The target is pseudouridine-5-phosphate glycosidase from Alphaproteobacteria. The site is a largely helical surface, with hydrophobic side chains among polar ones and loops at its edge.

Target sequence: MTVVSAGAKAILDIKKTLEVLETKGVPVITYQSDTLPAFWSRDSGIPASLRADTPKQLAQHARMRTVLGGGTLIANPVPKKAEIPRLEMEIHIATALKDADKNGISAKAVTPYLLGRILELTQGKSLATNIALVANNAKLAAQIAVEDARL

The binder is a 122-residue nanobody, starting as: QVQLQESGGGLVQAGGSLRLSCAAAGRTNGDFLIGWFRQAPGKEREFVGTMNGINGRTYYADSVKGRFIISRDNAKNTVYLQMNSLKPEDTAVYYCAANEFDEERGEFLVYWGQGTQVTVSS

Co-folded model of the target and the binder:
Amino acid sequence: MTVVSAGAKAILDIKKTLEVLETKGVPVITYQSDTLPAFWSRDSGIPASLRADTPKQLAQHARMRTVLGGGTLIANPVPKKAEIPRLEMEIHIATALKDADKNGISAKAVTPYLLGRILELTQGKSLATNIALVANNAKLAAQIAVEDARL
Amino acid sequence: QVQLQESGGGLVQAGGSLRLSCAAAGRTNGDFLIGWFRQAPGKEREFVGTMNGINGRTYYADSVKGRFIISRDNAKNTVYLQMNSLKPEDTAVYYCAANEFDEERGEFLVYWGQGTQVTVSS
Repeated sequence: MTVVSAGAKAILDIKKTLEVLETKGVPVITYQSDTLPAFWSRDSGIPASLRADTPKQLAQHARMRTVLGGGTLIANPVPKKAEIPRLEMEIHIATALKDADKNGISAKAVTPYLLGRILELTQGKSLATNIALVANNAKLAAQIAVEDARL
Repeated sequence: QVQLQESGGGLVQAGGSLRLSCAAAGRTNGDFLIGWFRQAPGKEREFVGTMNGINGRTYYADSVKGRFIISRDNAKNTVYLQMNSLKPEDTAVYYCAANEFDEERGEFLVYWGQGTQVTVSS
């Protein structure tokens, strides 16, 4: 499985991040969803262009990309039990961005600042959600590796 | 890569104080988010407090506000949790955690310490 940097501030603007990946020729495959996830939320409201429903399908895509000499981004939603609803999360992000602007936070400091502010606004839930997302991604990566070994 | 190690836990009587430390290795600046969490037996892990790595602003859960203080020592790459006026209900395993977003990989990175036991006797 291959992961390629988004190059943009993905947390802030998923649509712009997709545009950057398309410019770099990096396909984005959403796992078991018709819409892209939004990190803390399962559903960003942005339609997925590619969907896979099984780890085998993901392994087949990854093998094809290796032959063609490129990377692939797999967008795996956070488990439902751990998500923060999209509309609630959008309010927190907007608040955090407003606070960053008021305090002169810019450039490379924006993302670390936002993570801290969002943790405060969600009273710790945003970190709990990120932990669940990382674990879910590791599980899927292992399943993909098992299927790849069978091809 | 970041490794976090808590220390300073122990047994203390109600009304007492204890200072926990979270030492970070691998990354050396203050751009990490540092959050403190705790888990009492049979309960879900709960948020205790956080310090924003950029501006040092702190925020605390209501249950500990006014009693716990987060501070940092950048030279030692260490964050502290000063716990004052301890109550038996503060008995838990305390964890520090760091969270960052890897812009190059487009993914979150989460780091946990191993936890340190705090026991407050009545």

Numbering runs sequentially along each chain, not by an antibody scheme. At the start, the binder's CDR2 lies along the target helix from P112 to E120, CDR3 reaches target F39, W40 and N130, and the framework covers target L127 and I131. All structures and binding effects here are computed, not measured. Each trial edits the parent sequence, meaning the best design so far.

## Trial 1: position 53

The edit is G53->H, at a CDR2 glycine with no steady target contact. Engineered into the parent sequence, it tightens predicted binding and is carried forward. H53 hydrogen-bonds to the backbone of target P112. Nearby, binder N52 gains hydrogen bonds to target G116 and E120, and binder N55 to E120, so the histidine probably helps seat the whole loop.

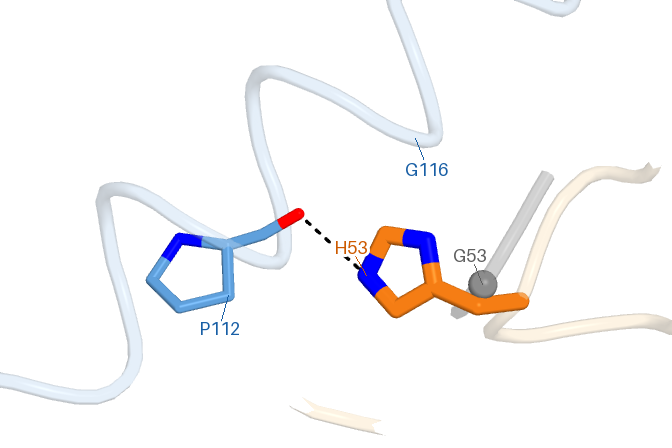
G53->H near target P112 and G116, with the old binder laid onto the new pose (old side chain gray, new orange, target residues blue). Each close-up shows one of several predicted models, with close polar atoms joined by dashes; the text counts only contacts that most of the models share.

## Trial 2: positions 55, 103 and 108

The edits are N55->V in CDR2 and E103->V and F108->L in CDR3. N55 hydrogen-bonds to target E120 and E103 to target S5 and T111, while F108 nestles among target I11, F39, W40, L115 and N130. When you put these into the binder, predicted affinity falls. The valines lose those hydrogen bonds and leucine misses target I11; any of these losses could be responsible.

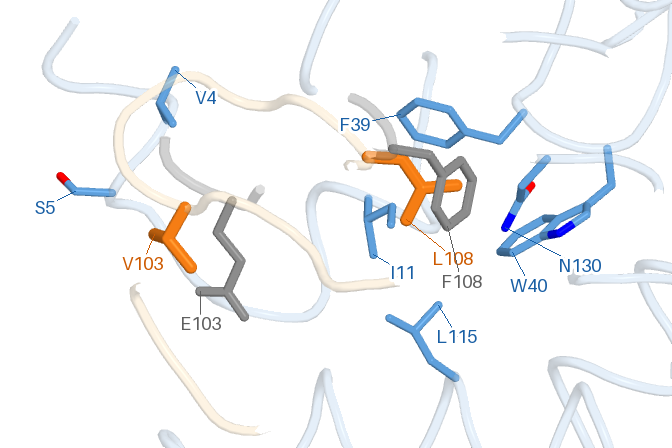
F108->L and E103->V, with target S5, I11, F39 and W40.

## Trial 3: positions 101 and 108

F101->Y and F108->L change the CDR3 phenylalanines that both touch target I11 and F39. The thing to know about this pair is that it greatly weakens the modelled interaction. Y101 leaves both residues, and L108 loses target I11, W40 and L115. An added hydroxyl and a smaller side chain seem, together, to unsettle a shared hydrophobic cluster.

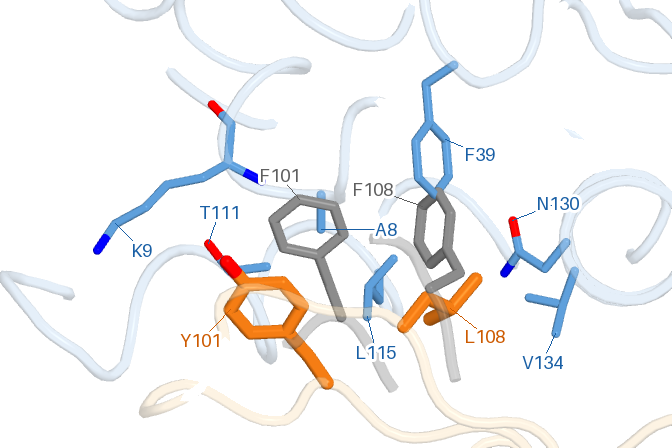
F101->Y and F108->L, with target A8, F39, T111 and L115.

## Trial 4: position 52

N52->I replaces the CDR2 amide that hydrogen-bonds to target E120 and the G116 backbone. In the parent sequence, this edit loosens predicted binding. Isoleucine lies against target G116, L119 and E120, but its side chain cannot hydrogen-bond, and the packing apparently does not compensate.

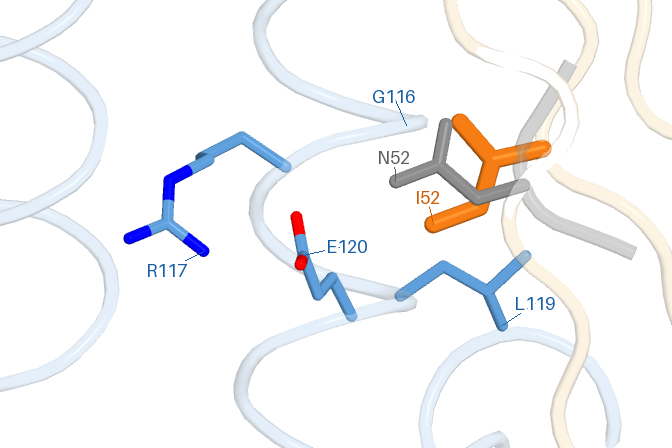
N52->I, with target G116, L119 and E120.

## Trial 5: positions 99 and 110

N99->Y and V110->T both fall in CDR3. N99 touches target L127 and hydrogen-bonds to N130; V110 rests on target I131 and V134. With both in the binder, computed affinity falls sharply. The complex is too uncertain to read contacts from, so crowding by tyrosine and misplaced polarity from threonine remain guesses.

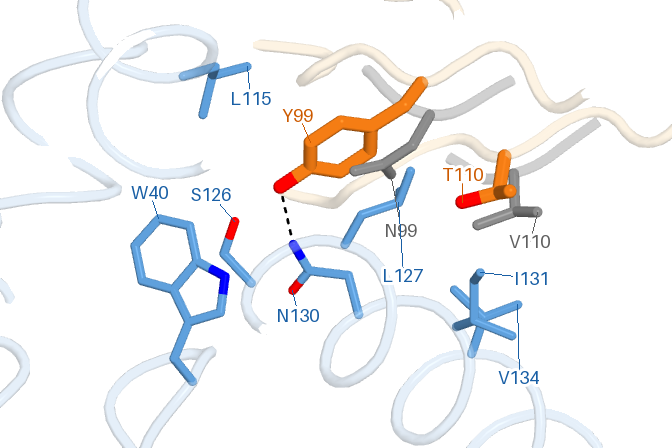
N99->Y and V110->T, with target L127, N130, I131 and V134.

## Trial 6: position 108

F108->T changes only the ring in the pocket formed by target I11, F39, W40, L115 and N130. This edit greatly weakens the predicted interaction. Threonine touches just target V134, and is probably too small and polar to fill the pocket.

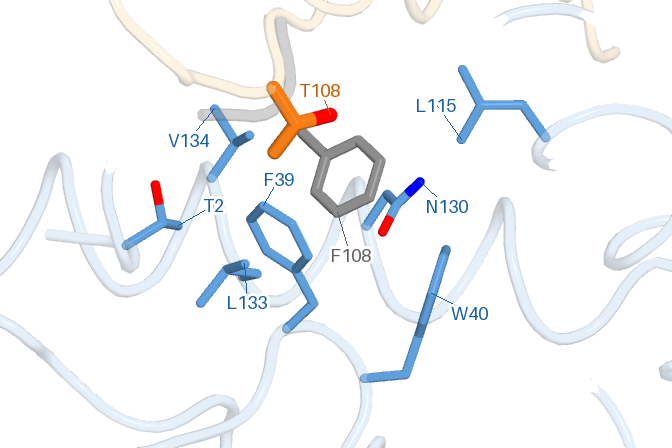
F108->T, with target F39, W40, L115 and V134.

## Trial 7: positions 31, 105 and 108

D31->N in CDR1 comes with R105->L and F108->M. D31 only grazes target P112, R105 brushes target V3 and S5, and F108 fills its pocket. Engineered into the parent sequence, the set loosens modelled binding. N31 and L105 stay peripheral, while M108 loses target I11 and W40. That makes methionine the likeliest cause, though it is not tested alone.

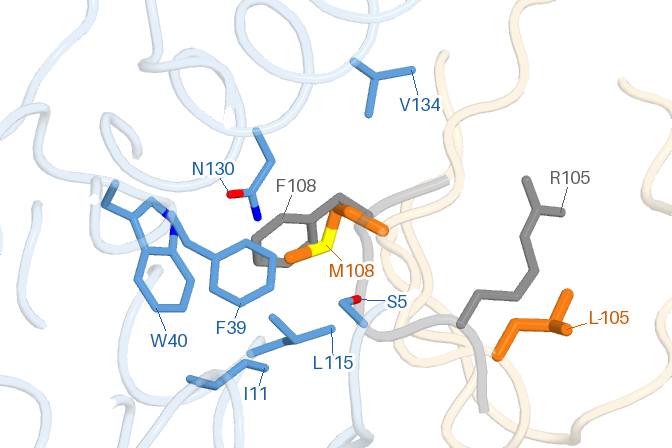
F108->M and R105->L, with target S5, I11, F39 and W40.

## Trial 8: position 35

G35->E alters a CDR1 glycine in slight contact with target L127. When you put it into the binder, predicted affinity drops steeply. No reliable pose emerges; plausibly there is little room for a large side chain against that leucine, especially a charged one.

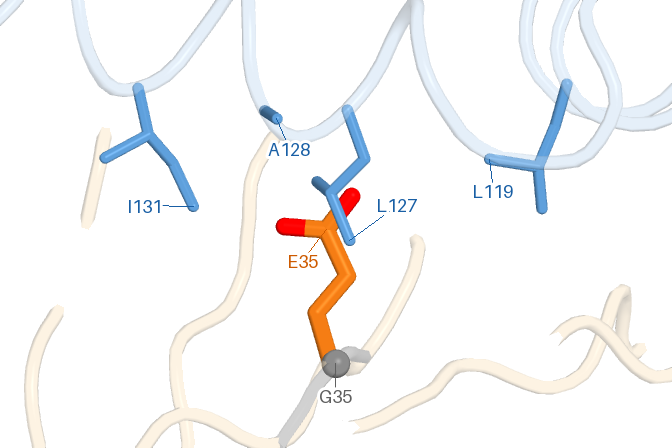
G35->E laid onto the earlier design's pose, with target L119, L127 and I131.

## Trial 9: positions 59, 107 and 110

The edits are Y59->F in CDR2 and E107->Q and V110->A in CDR3. Y59 lies on target E120 and Q123, E107 has no steady partner, and V110 touches target I131 and V134. The thing to know about this set is that it strengthens the predicted interaction, so all three are kept.

F59 keeps the same neighbours, Q107 still has none, and A110 meets target N130 and I131. Binder L33, F37 and F47 gain contacts with target G116, G124 and L119, respectively, although a salt bridge from binder E44 to target K81 goes. The smaller alanine may let this face settle differently, but the credit cannot be divided.

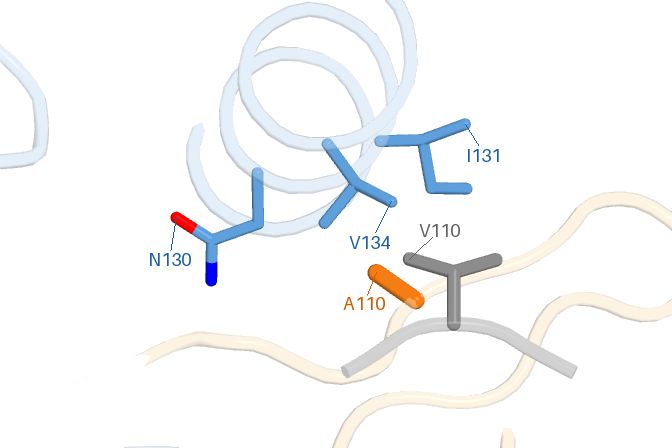
V110->A, with target N130, I131 and V134.

## Trial 10: positions 98, 103 and 105

A98->W, E103->M and R105->I are all in CDR3. E103 hydrogen-bonds to target T111, while A98 and R105 merely skim target L127 and V4. Built into the parent sequence, they loosen predicted binding. M103 trades the hydrogen bond for contact with target G7, and neither W98 nor I105 adds real packing. The lost polar contact may contribute.

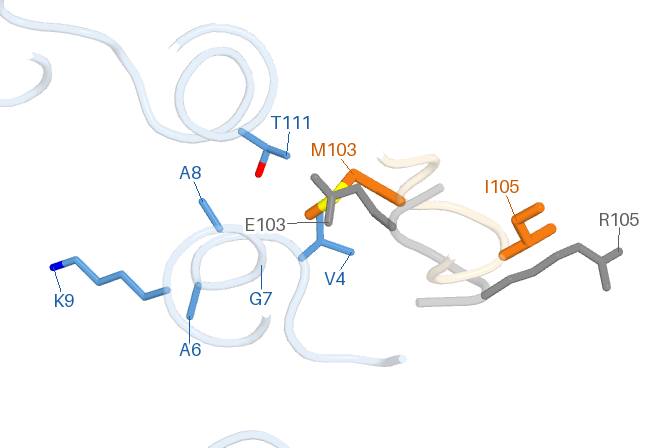
E103->M and R105->I, with target V4, G7 and T111.

## Trial 11: positions 55 and 106

N55->S in CDR2 accompanies G106->W in CDR3. N55 now only brushes target Y113, as G106 does target V4 and F39. When you put the pair into the binder, predicted affinity rises, and both are carried forward. S55 rests against target Y113. W106 reaches target A8 and L21, and its backbone hydrogen-bonds to target S5. The indole's added hydrophobic contact is an attractive explanation, though serine may share the credit.

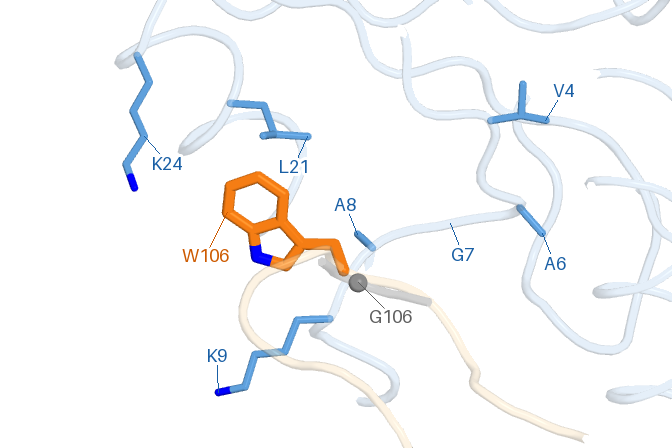
G106->W, with target V4, A8 and L21.

## Trial 12: positions 35, 52 and 54

The edits are G35->L, N52->H and I54->R. G35 lies close to target L119 and L127, N52 now hydrogen-bonds to the target Y113 backbone, and I54 touches target I105, P112 and Y113. Together they severely weaken the computed interaction, leaving no trustworthy pose. Bulk at position 35 would fit trial 8, but either CDR2 edit could also be at fault.

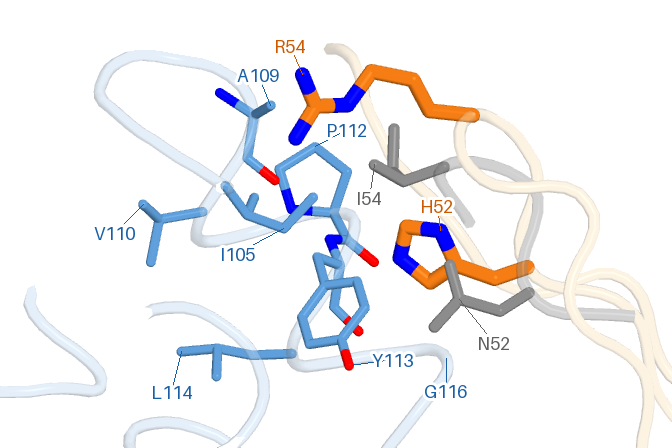
N52->H and I54->R laid onto the earlier design's pose, with target I105, P112, Y113 and G116.

## Trial 13: positions 53, 54 and 59

H53->Y, I54->Y and F59->H rework CDR2. H53 touches target P112, I54 the patch around target I105, and F59 target E120 and Q123. Engineered into the parent sequence, they loosen predicted binding. Y53 has no steady contact and Y54 loses target I105, while H59 keeps its neighbours. A poorer hold near target P112 is a plausible cause.

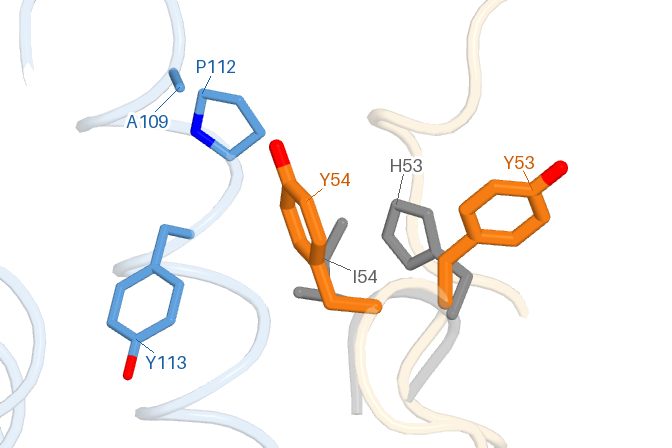
H53->Y and I54->Y near target A109, P112 and Y113, with the old binder laid onto the new pose.

## Trial 14: positions 108 and 110

F108->P replaces the pocket ring, and A110->V restores valine where alanine touches target N130 and I131. With these in the binder, expected affinity falls. P108 loses target I11, W40 and L115, probably underfilling the pocket. The contacts gained by binder L33, F37 and F47 in trial 9 also go, but they do so in trial 13 with alanine present, so valine need not be the cause.

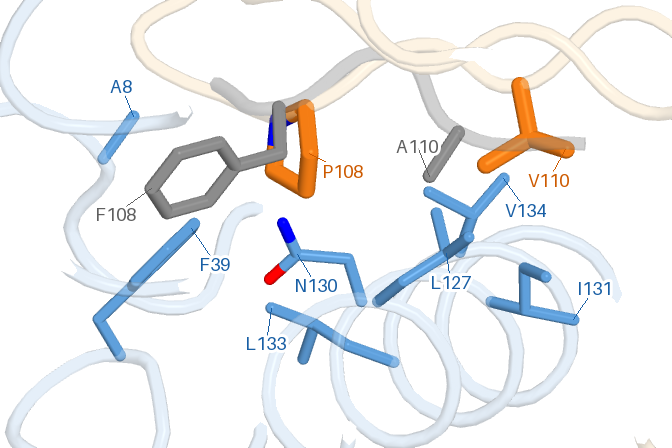
F108->P and A110->V, with target F39, N130, I131 and V134.

## Trial 15: position 33

L33->M changes a CDR1 leucine lying on target L115, G116 and L119. The thing to know about this edit is that it leaves the predicted interaction about the same, and the parent sequence keeps leucine. Methionine exchanges target L119 for P112, apparently an even hydrophobic trade.

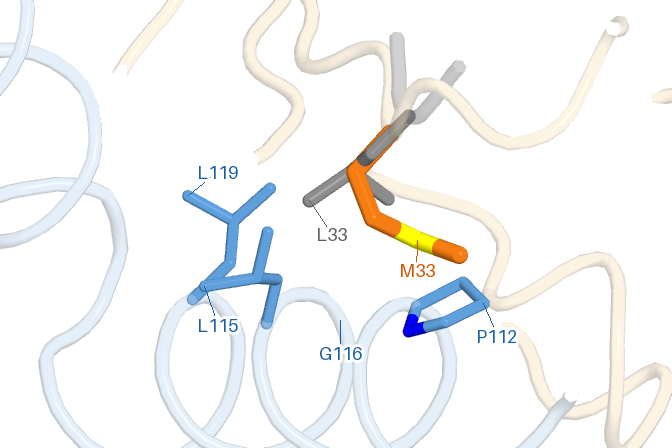
L33->M, with target P112, L115, G116 and L119.

## Trial 16: positions 54, 59 and 101

The edits are I54->F, F59->Y and F101->Y. I54 touches target I105, P112 and Y113; F59 target E120 and Q123; and F101 target A8, K9, F39 and T111. In the parent sequence, they loosen modelled binding. F54 loses target I105, Y59 keeps its partners, and Y101 retains only target T111. As in trial 3, tyrosine leaves target F39, suggesting that its hydroxyl fits poorly.

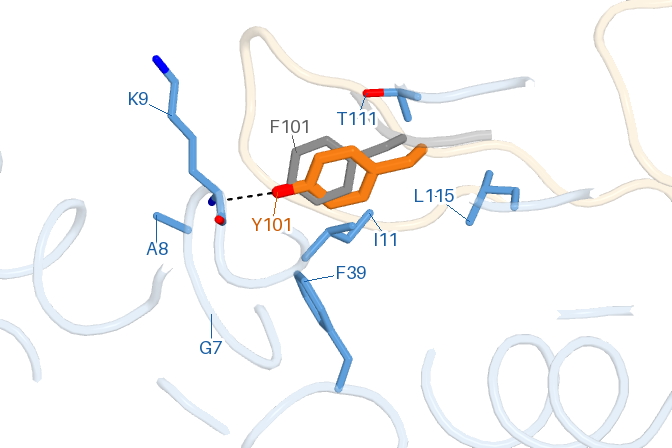
F101->Y, with target A8, K9, F39 and T111.

## Trial 17: position 54

I54->F now comes alone, at the isoleucine touching target I105, P112 and Y113. When you put it into the binder, predicted affinity roughly holds, and isoleucine stays. The pose shifts, with the ring still on target P112 and Y113. This tolerance suggests that the loss in trial 16 involves one or both tyrosines.

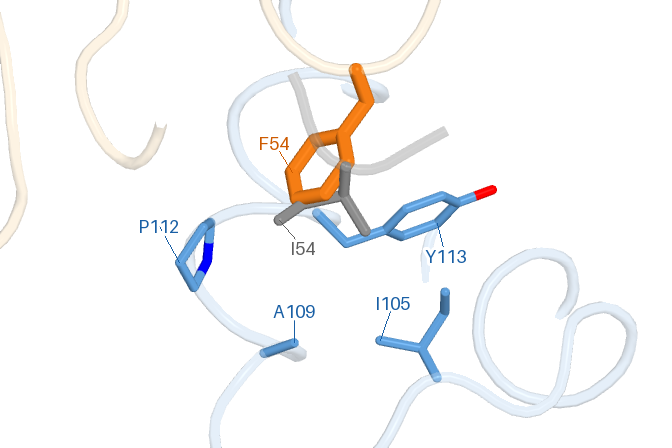
I54->F, with target I105, P112 and Y113.

## Trial 18: position 108

F108->S replaces the ring lodged among target I11, F39, W40, L115 and N130. This edit greatly weakens the predicted interaction. Serine touches target F39 and hydrogen-bonds to N130 but abandons the rest, and binder F101 also loses target F39. A new hydrogen bond seems a poor substitute for a buried ring.

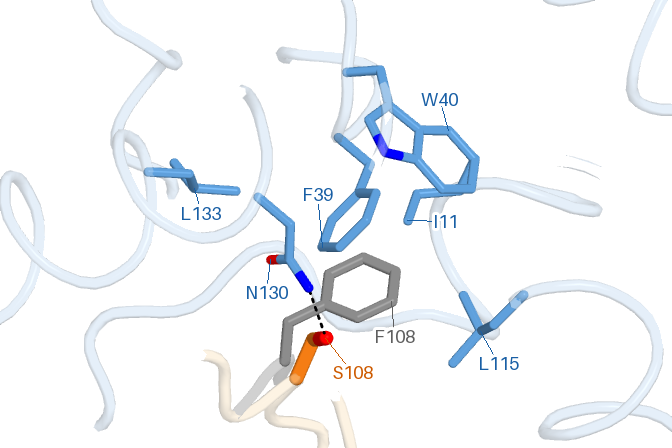
F108->S, with target I11, F39, W40, L115 and N130.

## What this target wants

The best design comes from trial 11 and carries G53->H, N55->S, Y59->F, G106->W, E107->Q and V110->A. It is predicted to bind far better than the start, with a confidently modelled interface.

Final sequence: QVQLQESGGGLVQAGGSLRLSCAAAGRTNGDFLIGWFRQAPGKEREFVGTMNHISGRTFYADSVKGRFIISRDNAKNTVYLQMNSLKPEDTAVYYCAANEFDEERWQFLAYWGQGTQVTVSS

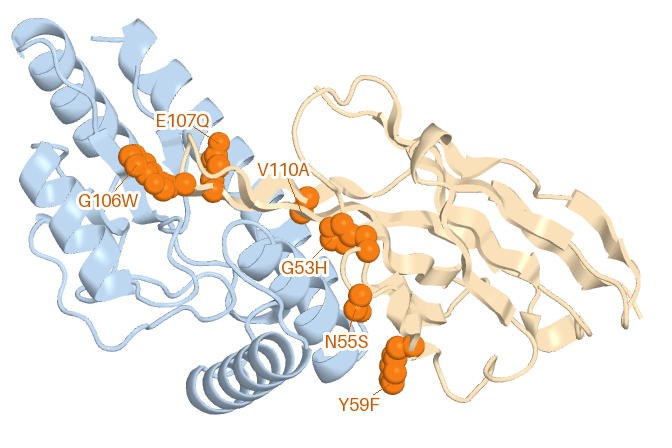
The final complex, with the target pale blue, the binder pale orange and side chains that differ from the start as orange spheres.

The predictions favor an aromatic CDR3 over the target's hydrophobic patch around I11, F39 and W40. Binder F108 is the clearest case: serine or threonine alone costs heavily, and every combination containing leucine, methionine or proline there also loses. They also favor phenylalanine at binder position 101, tryptophan at 106 and a small alanine at 110, though that evidence comes from combined edits.

Along the target helix from P112 to E120, they favor a hydrogen-bonding asparagine at binder position 52, histidine at 53, and hydrophobic side chains at 33 and 54, where methionine and phenylalanine, respectively, are tolerated. The binder's framework residues F37, F47 and W112 complete the interface but are never varied.

The predictions argue against glutamate, and probably any bulk, at binder G35. More tentatively, they discourage giving up the polar N99 and E103 in CDR3, whose replacements appear only in losing combinations.